A loop arginine, set one glycine after a pair of phenylalanines, was the most distinctive residue of the site, offering positive charge beside aromatic surface. It belongs to the target, nuclear receptor 2C2-associated protein from Fungi incertae sedis. The binder was a nanobody. Structures and outcomes alike were computed, not measured, so the binding effects reported here, however plausible, are only predictions.

Target sequence: MTSLLNKDCRIKVSSVLNRETTLYGKQFLTDDNEETCWNSESGTPQFIMVDFGRKVLVETIQLMFQGGFVGKTCQLLAWTDDNEFVEMMRFYPEDINPMQIFAENQRQETSRVKIIFESSTDFFGRITVYKLDILGRDV

Starting nanobody sequence: EVKLVESGGGLVQPGGSLRLSCAASGSIRSFHAIGWYRQTPGKQRDLVADIISGVIKFYGDSVKGRFTISRDNTKNTVYLQMNSLKPEDTAVYYCYGILPRGGKYWGQGTQVTVSS

Here is the predicted structure of the unmutated complex.
Amino acid sequence: MTSLLNKDCRIKVSSVLNRETTLYGKQFLTDDNEETCWNSESGTPQFIMVDFGRKVLVETIQLMFQGGFVGKTCQLLAWTDDNEFVEMMRFYPEDINPMQIFAENQRQETSRVKIIFESSTDFFGRITVYKLDILGRDV
Amino acid sequence: EVKLVESGGGLVQPGGSLRLSCAASGSIRSFHAIGWYRQTPGKQRDLVADIISGVIKFYGDSVKGRFTISRDNTKNTVYLQMNSLKPEDTAVYYCYGILPRGGKYWGQGTQVTVSS
């Protein structure tokens, strides 16, 4: 089980705070720098989408939030050959700063996942993530 | 340790104005978020306004256009200018701050009463 994230993956986020992508953009999810982060706009839902560019088996999702701006109710969706996202799991991060790990059990082959933050611990629905990792296996 | 101290609350007539101040014990530039919540008895705290990363301001829908949040970095103070006050703005107003990768810190609160 290794990180599935590399330079060939394409990441999309639902929004970036004040559209300041140079300060708060998606690139800060995977730069391995705890001083930088993705900040979303206000409103729910927010999401992170990852296109692996290949078929993978996702085993864990790892997220490091800013406490106070944590996804309270979350989904992991996987893209299927039927051209639709299916739910892999629901997960409920704690409102804390350290890295949190969420294990997926369905072993669905996919080339693309979507992490949906349906609600936030922030009153305005904002999400702040310092680090994202996705561990699993290539198919 | 972060300390936040509010001042400027009081009694005001509907349509009036007040300015709240929140003095911080450390540099307000270091906060990920700093701003104001309010609480009416028996209700959850509502986010009134805050400043994210020192520059980006957010306002609750019920106060947008009437309240203005601002900061003075040299005085380590955040202000809430409240104009066109309504009876429903009556609450205890709390300053709060969030440090990067840290928790949320609260002041003791200041009472604002808008007489009907």

Residues are numbered sequentially along each chain as shown, not by an antibody scheme. The arginine is target R126, and its neighbors are F123 and F124. In the starting model, binder D50 in CDR2 formed a salt bridge with R126, while I52 and F58 packed against it. Binder L47, in the framework, lay against F123 and F124. The CDR1 residues H32 and A33 met target F69, as did I98 of CDR3. Further along CDR3, R101 reached target E34 and E35. Each step below was compared with the baseline, the best design up to that point.

The first step combined D50->W/R101->M. D50 held the salt bridge with target R126; R101 paired with E35, hydrogen-bonded to the backbone of E34, packed on Y130, and used its own backbone to bond Q66 and N97. Predicted affinity was much lower, and the baseline stood. No reliable placement emerged for either new side chain. Both edits removed a charge that had an opposite partner on the target, a likely shared cause, though their separate effects were not resolved.

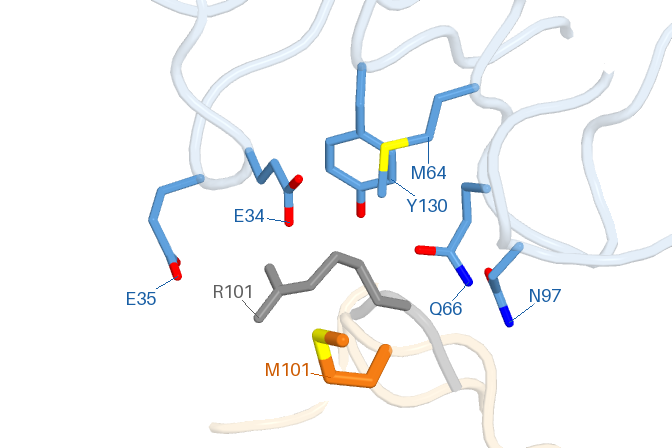
R101->M laid onto the earlier design's pose, with the old side chain gray, the new one orange and target residues E34, E35, M64, Q66, N97 and Y130 blue. Here and below, any dashes link polar atoms that lie close in one sampled model; the description keeps to bonds found in a majority of the models.

Next came D50->G/I52->Y, both in CDR2. D50 again supplied the salt bridge to target R126, and I52 packed on L17, F69 and R126. The pair sharply decreased predicted affinity and was dropped. The modelled interface was too uncertain to assign new contacts. Glycine cannot replace the lost negative charge, which probably contributed; the share due to the bulkier Y52 is unknown.

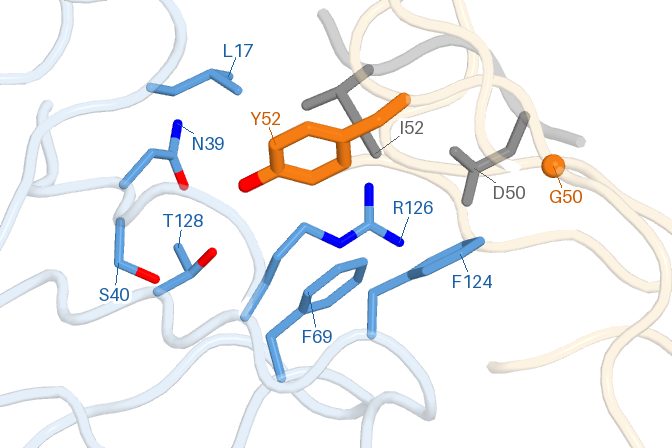
I52->Y/D50->G in CDR2, with target residues L17, N39, S40, F69, F124, R126 and T128.

The third step was I52->L/I56->A. I52 touched target L17, F69 and R126, while I56 packed on L17 and N18. Predicted affinity increased, and both edits entered the baseline. L52 kept all three contacts of its predecessor, whereas A56 kept only L17. Elsewhere, binder H32 gained a hydrogen bond to T128 and S53 gained one to N39. These added polar contacts may account for the gain, but the two edits were not separated.

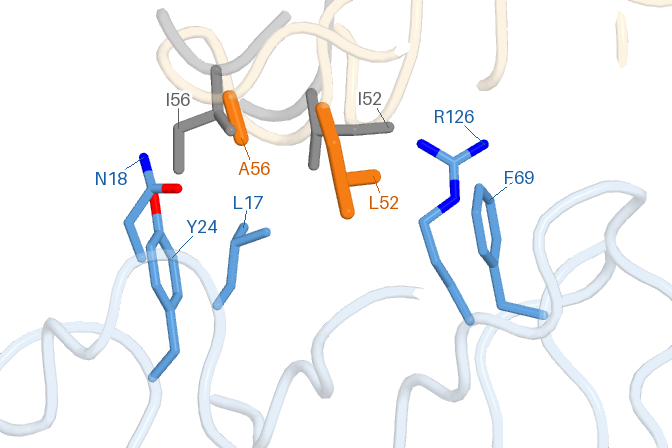
I52->L/I56->A beside target residues L17, N18, Y24, F69 and R126.

In the following step, D50->E was paired with G102->Q. D50 was bonded to target R126, and the backbone of G102 to Q66 and N97. The outcome was a much lower predicted affinity, leaving the baseline unchanged. E50 retained the salt bridge but lay near the like-charged D122. Q102 lost its backbone bond to N97, and the backbone bonds from L99 to Q66 and from R101 to Y130 also disappeared. The bulk added at G102 may have disturbed CDR3, although E50 could also have contributed.

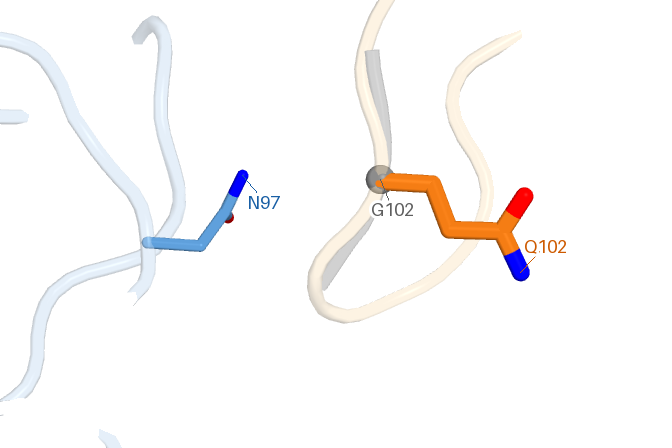
G102->Q in CDR3, near target residue N97.

L99->S/R101->Q then changed two neighbors in CDR3. L99 met target Q66 through its backbone. R101 retained its salt bridge with E35 and hydrogen bond to the E34 backbone, packed on M64 and Y130, and made backbone bonds to Q66, N97 and Y130. Predicted affinity decreased greatly, so neither edit was kept. The new residues had no dependable modelled position. Loss of the positive charge at 101, close to acidic E35, is a plausible reason, but S99 was not tested alone.

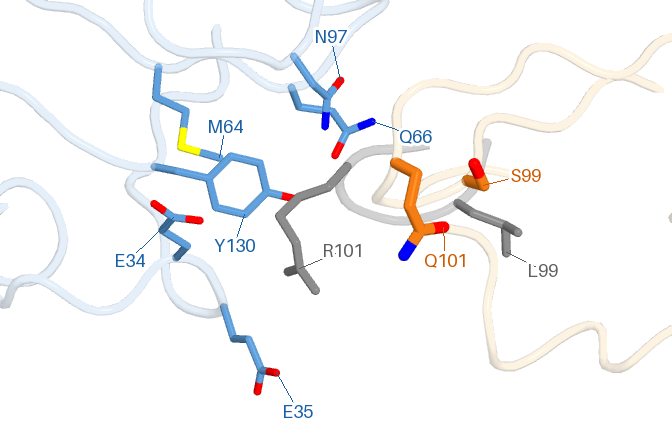
R101->Q/L99->S, with target residues E34, E35, M64, Q66, N97 and Y130.

The next step joined D50->K with V55->L. D50 carried the salt bridge to target R126; V55 had only slight contact with N18 and Y24. With both edits, predicted affinity was far lower than the baseline's, which remained in place. The nanobody settled in a different pose, where K50 paired with E35 and L55 had no lasting contact. Reversing the charge at 50 would put two positive groups near each other in the original pose, a likely reason for the shift.

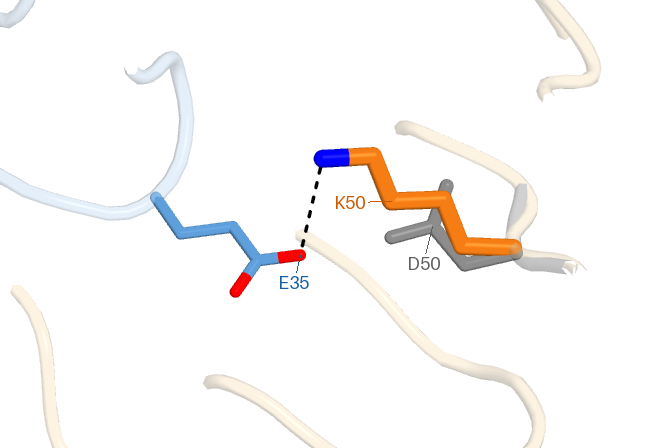
D50->K near target residue E35, with the old binder laid onto the new pose.

S53->V was tried alone. S53 packed on target Y24, bonded to it through its backbone, and hydrogen-bonded to N39 with its side chain. The edit increased predicted affinity and joined the baseline. V53 kept the packing on Y24 but lost both hydrogen bonds. A more hydrophobic side chain against an aromatic ring may have outweighed those losses.

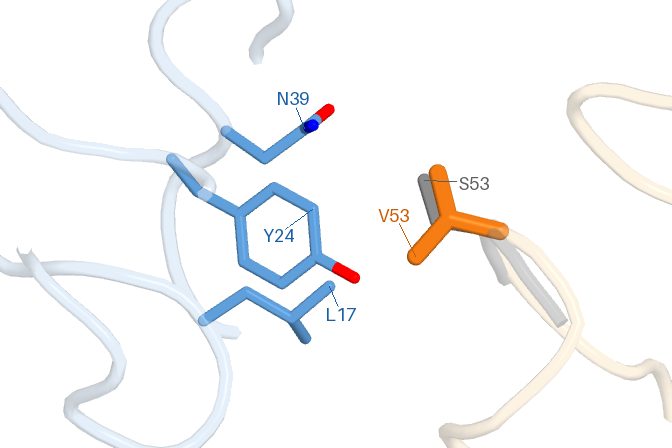
S53->V beside target residues L17, Y24 and N39.

L52->P altered the CDR2 residue that packed on target L17 and F69. Predicted affinity dropped steeply, and L52 was retained. P52 had only a slight contact with R126, and neighboring A56 lost L17, while G54 gained a backbone bond to Y24. Proline's smaller, rigid side chain probably could not replace leucine's hydrophobic contact.

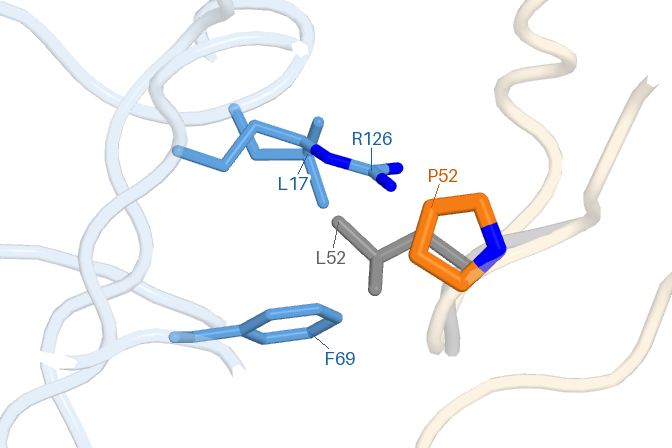
L52->P, with target residues L17, F69 and R126.

F58->L/G103->A came next. F58 packed on target L17, S42, F124 and R126; G103 had no lasting contact. Predicted affinity was lower, and the baseline was unaltered. L58 held on to F124 and R126 but lost L17 and S42, while A103 still made no steady contact. The smaller, non-aromatic side chain at 58 likely covered less of the target, though the edit at 103 was not isolated.

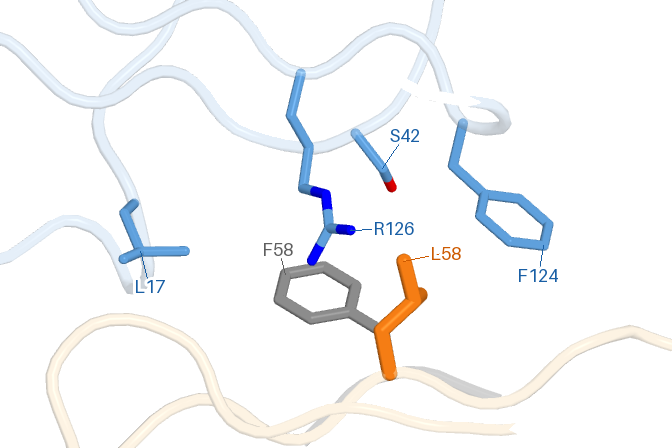
F58->L against target residues L17, S42, F124 and R126.

At the edge of CDR2, V55->I extended a side chain that lightly touched target N18 and Y24. Predicted affinity was essentially unchanged, and V55 stayed. I55 made the same slight contacts, consistent with a small change between two hydrophobic residues at a marginal position.

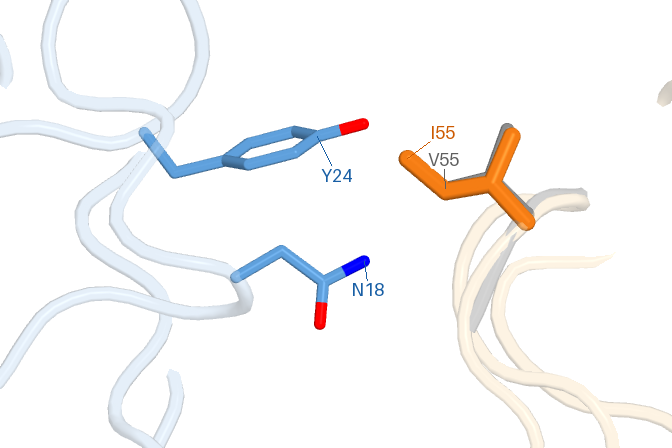
V55->I near target residues N18 and Y24.

P100->Y/R101->Y placed two tyrosines in CDR3. P100 had slight contact with target Q66 and Y130. R101 packed on E34, M64 and Y130, hydrogen-bonded to the E34 backbone, and bonded Q66, N97 and Y130 through its own backbone. The combined edits decreased predicted affinity and were set aside. Y101 kept the packing and the E34 bond but lost the backbone bonds to N97 and Y130; binder K104 gained a salt bridge with D95. The lost backbone bonds may have mattered more than that gain, with the two edits' shares unresolved.

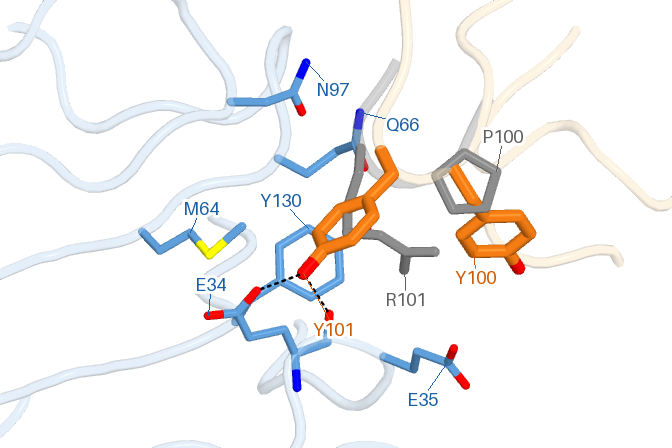
R101->Y/P100->Y, with target residues E34, E35, M64, Q66, N97 and Y130.

A56->M lengthened the CDR2 side chain that packed on target L17. Predicted affinity was lower with this edit, so A56 remained. M56 kept L17 and added N18, so the contacts alone do not explain the loss. The larger, flexible side chain may simply have suited the space less well.

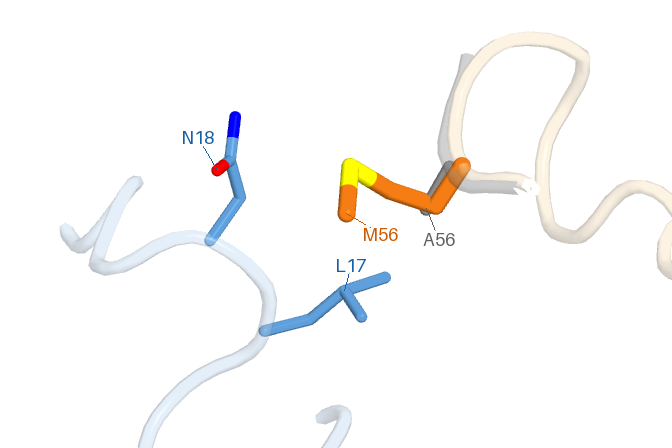
A56->M beside target residues L17 and N18.

F58->Q/I98->L changed one residue in CDR2 and one in CDR3. F58 packed on target L17, S42, F124 and R126, and I98 on F69. A large decrease in predicted affinity followed, and both original residues were kept. Q58 touched only F124, whereas L98 kept F69 and added Q66. Replacing an aromatic ring with a polar chain at 58 probably weakened the packing, but the effect of L98 was not measured separately in the model.

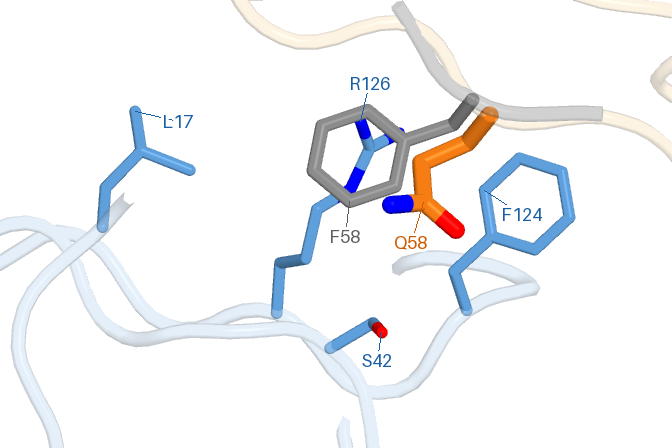
F58->Q, with target residues L17, S42, F124 and R126.

D50->W/V55->Y put aromatic residues at two CDR2 positions. D50 was salt-bridged to target R126, and V55 grazed N18 and Y24. Predicted affinity was much lower, and the baseline was preserved. Neither new side chain could be placed with assurance. Tryptophan has no negative charge to pair with R126, a likely contributor, though Y55 may have added to the loss.

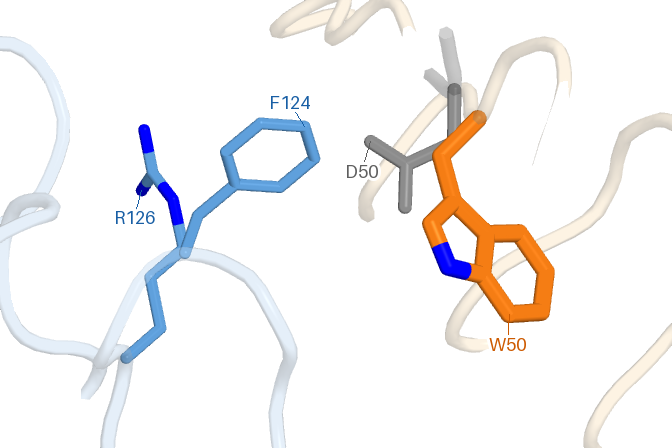
D50->W near target residues F124 and R126.

The next step was L99->Q/P100->G. L99 bonded to target Q66 through its backbone, and P100 only brushed Q66 and Y130. Predicted affinity held about level, and the baseline was not replaced. Both positions kept their contacts. Binder H32 gained a hydrogen bond to N39 and K104 a salt bridge with D95, while R101 lost M64. Because L99's listed contact came from its backbone, changing its side chain may have had little consequence.

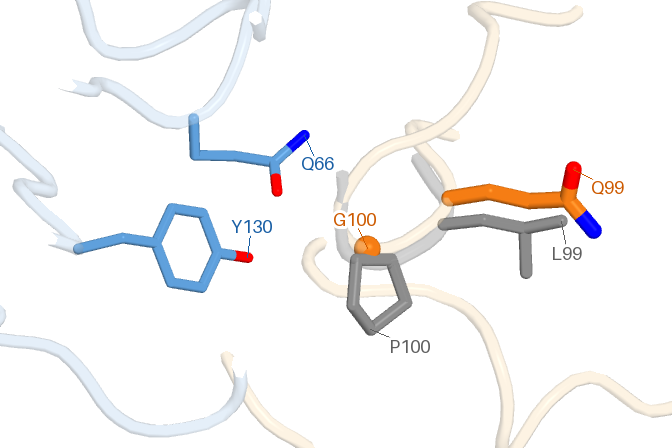
L99->Q/P100->G beside target residues Q66 and Y130.

S30->R/P100->A paired a CDR1 edit with one in CDR3. S30 had no steady target contact, and P100 made slight contact with target Q66 and Y130. Predicted affinity was higher, and both edits were carried forward. R30 still had no lasting contact, and A100 kept the slight ones. H32 gained N39 and K104 gained D95, but R101 lost its contacts with E34 and M64. Similar gains had accompanied the previous, neutral step, so the contacts do not clearly explain the improvement.

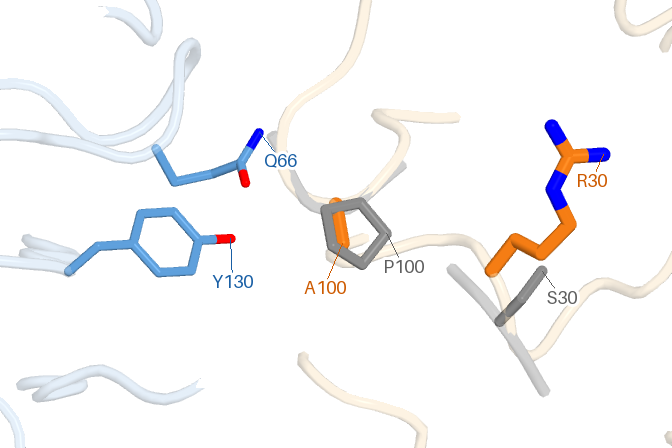
P100->A/S30->R, with target residues Q66 and Y130.

H32->K replaced a CDR1 residue that packed on target Q66, F69 and T128 and hydrogen-bonded to N39 and T128. The edit lowered predicted affinity, and H32 was retained. K32 preserved the packing and the N39 bond but lost the bond to T128, which may explain the decrease.

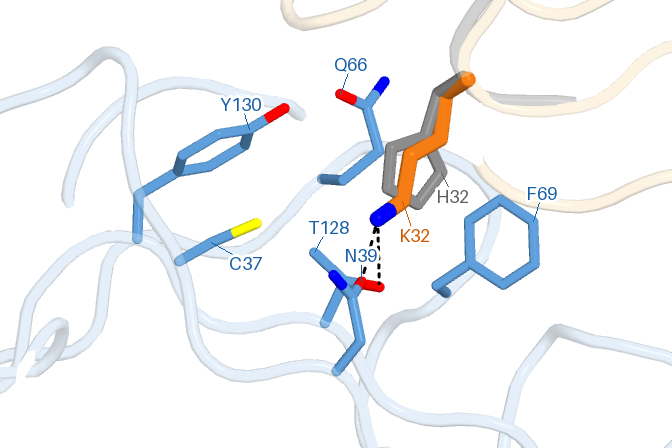
H32->K among target residues C37, N39, Q66, F69, T128 and Y130.

The best design overall therefore carried S30->R, I52->L, S53->V, I56->A and P100->A. Its predicted affinity was much higher than that of the starting nanobody.

Final nanobody sequence: EVKLVESGGGLVQPGGSLRLSCAASGSIRRFHAIGWYRQTPGKQRDLVADILVGVAKFYGDSVKGRFTISRDNTKNTVYLQMNSLKPEDTAVYYCYGILARGGKYWGQGTQVTVSS

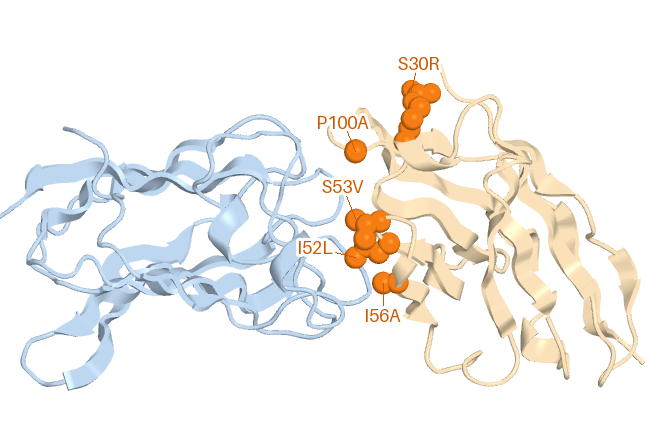
The whole final complex, with the target pale blue, the binder pale orange and the side chains that differ from the start shown as orange spheres.

Taken together, the predictions favored a binder that matched the target's charges and covered its hydrophobic patches without crowding them. At binder position 50, aspartate opposite target R126 was preferred: every replacement accompanied a large loss, though always alongside a second edit. Position 58 favored phenylalanine across L17, S42, F124 and R126, with the same caution about paired edits. Leucine suited position 52 against L17 and F69, and proline there was clearly unfavorable. Valine was preferred over serine at 53, facing Y24, and alanine over methionine at 56.

In CDR1, H32 was favored over lysine near N39 and T128. In CDR3, the predictions favored keeping R101 near the acidic E34 and E35, and G102 where its backbone could meet N97, although neither was tested alone. Position 55 tolerated valine or isoleucine, and the pair at 99 and 100 tolerated glutamine with glycine. The main things to avoid were losing or reversing the charge at 50, shrinking or polarizing 58, and placing proline at 52.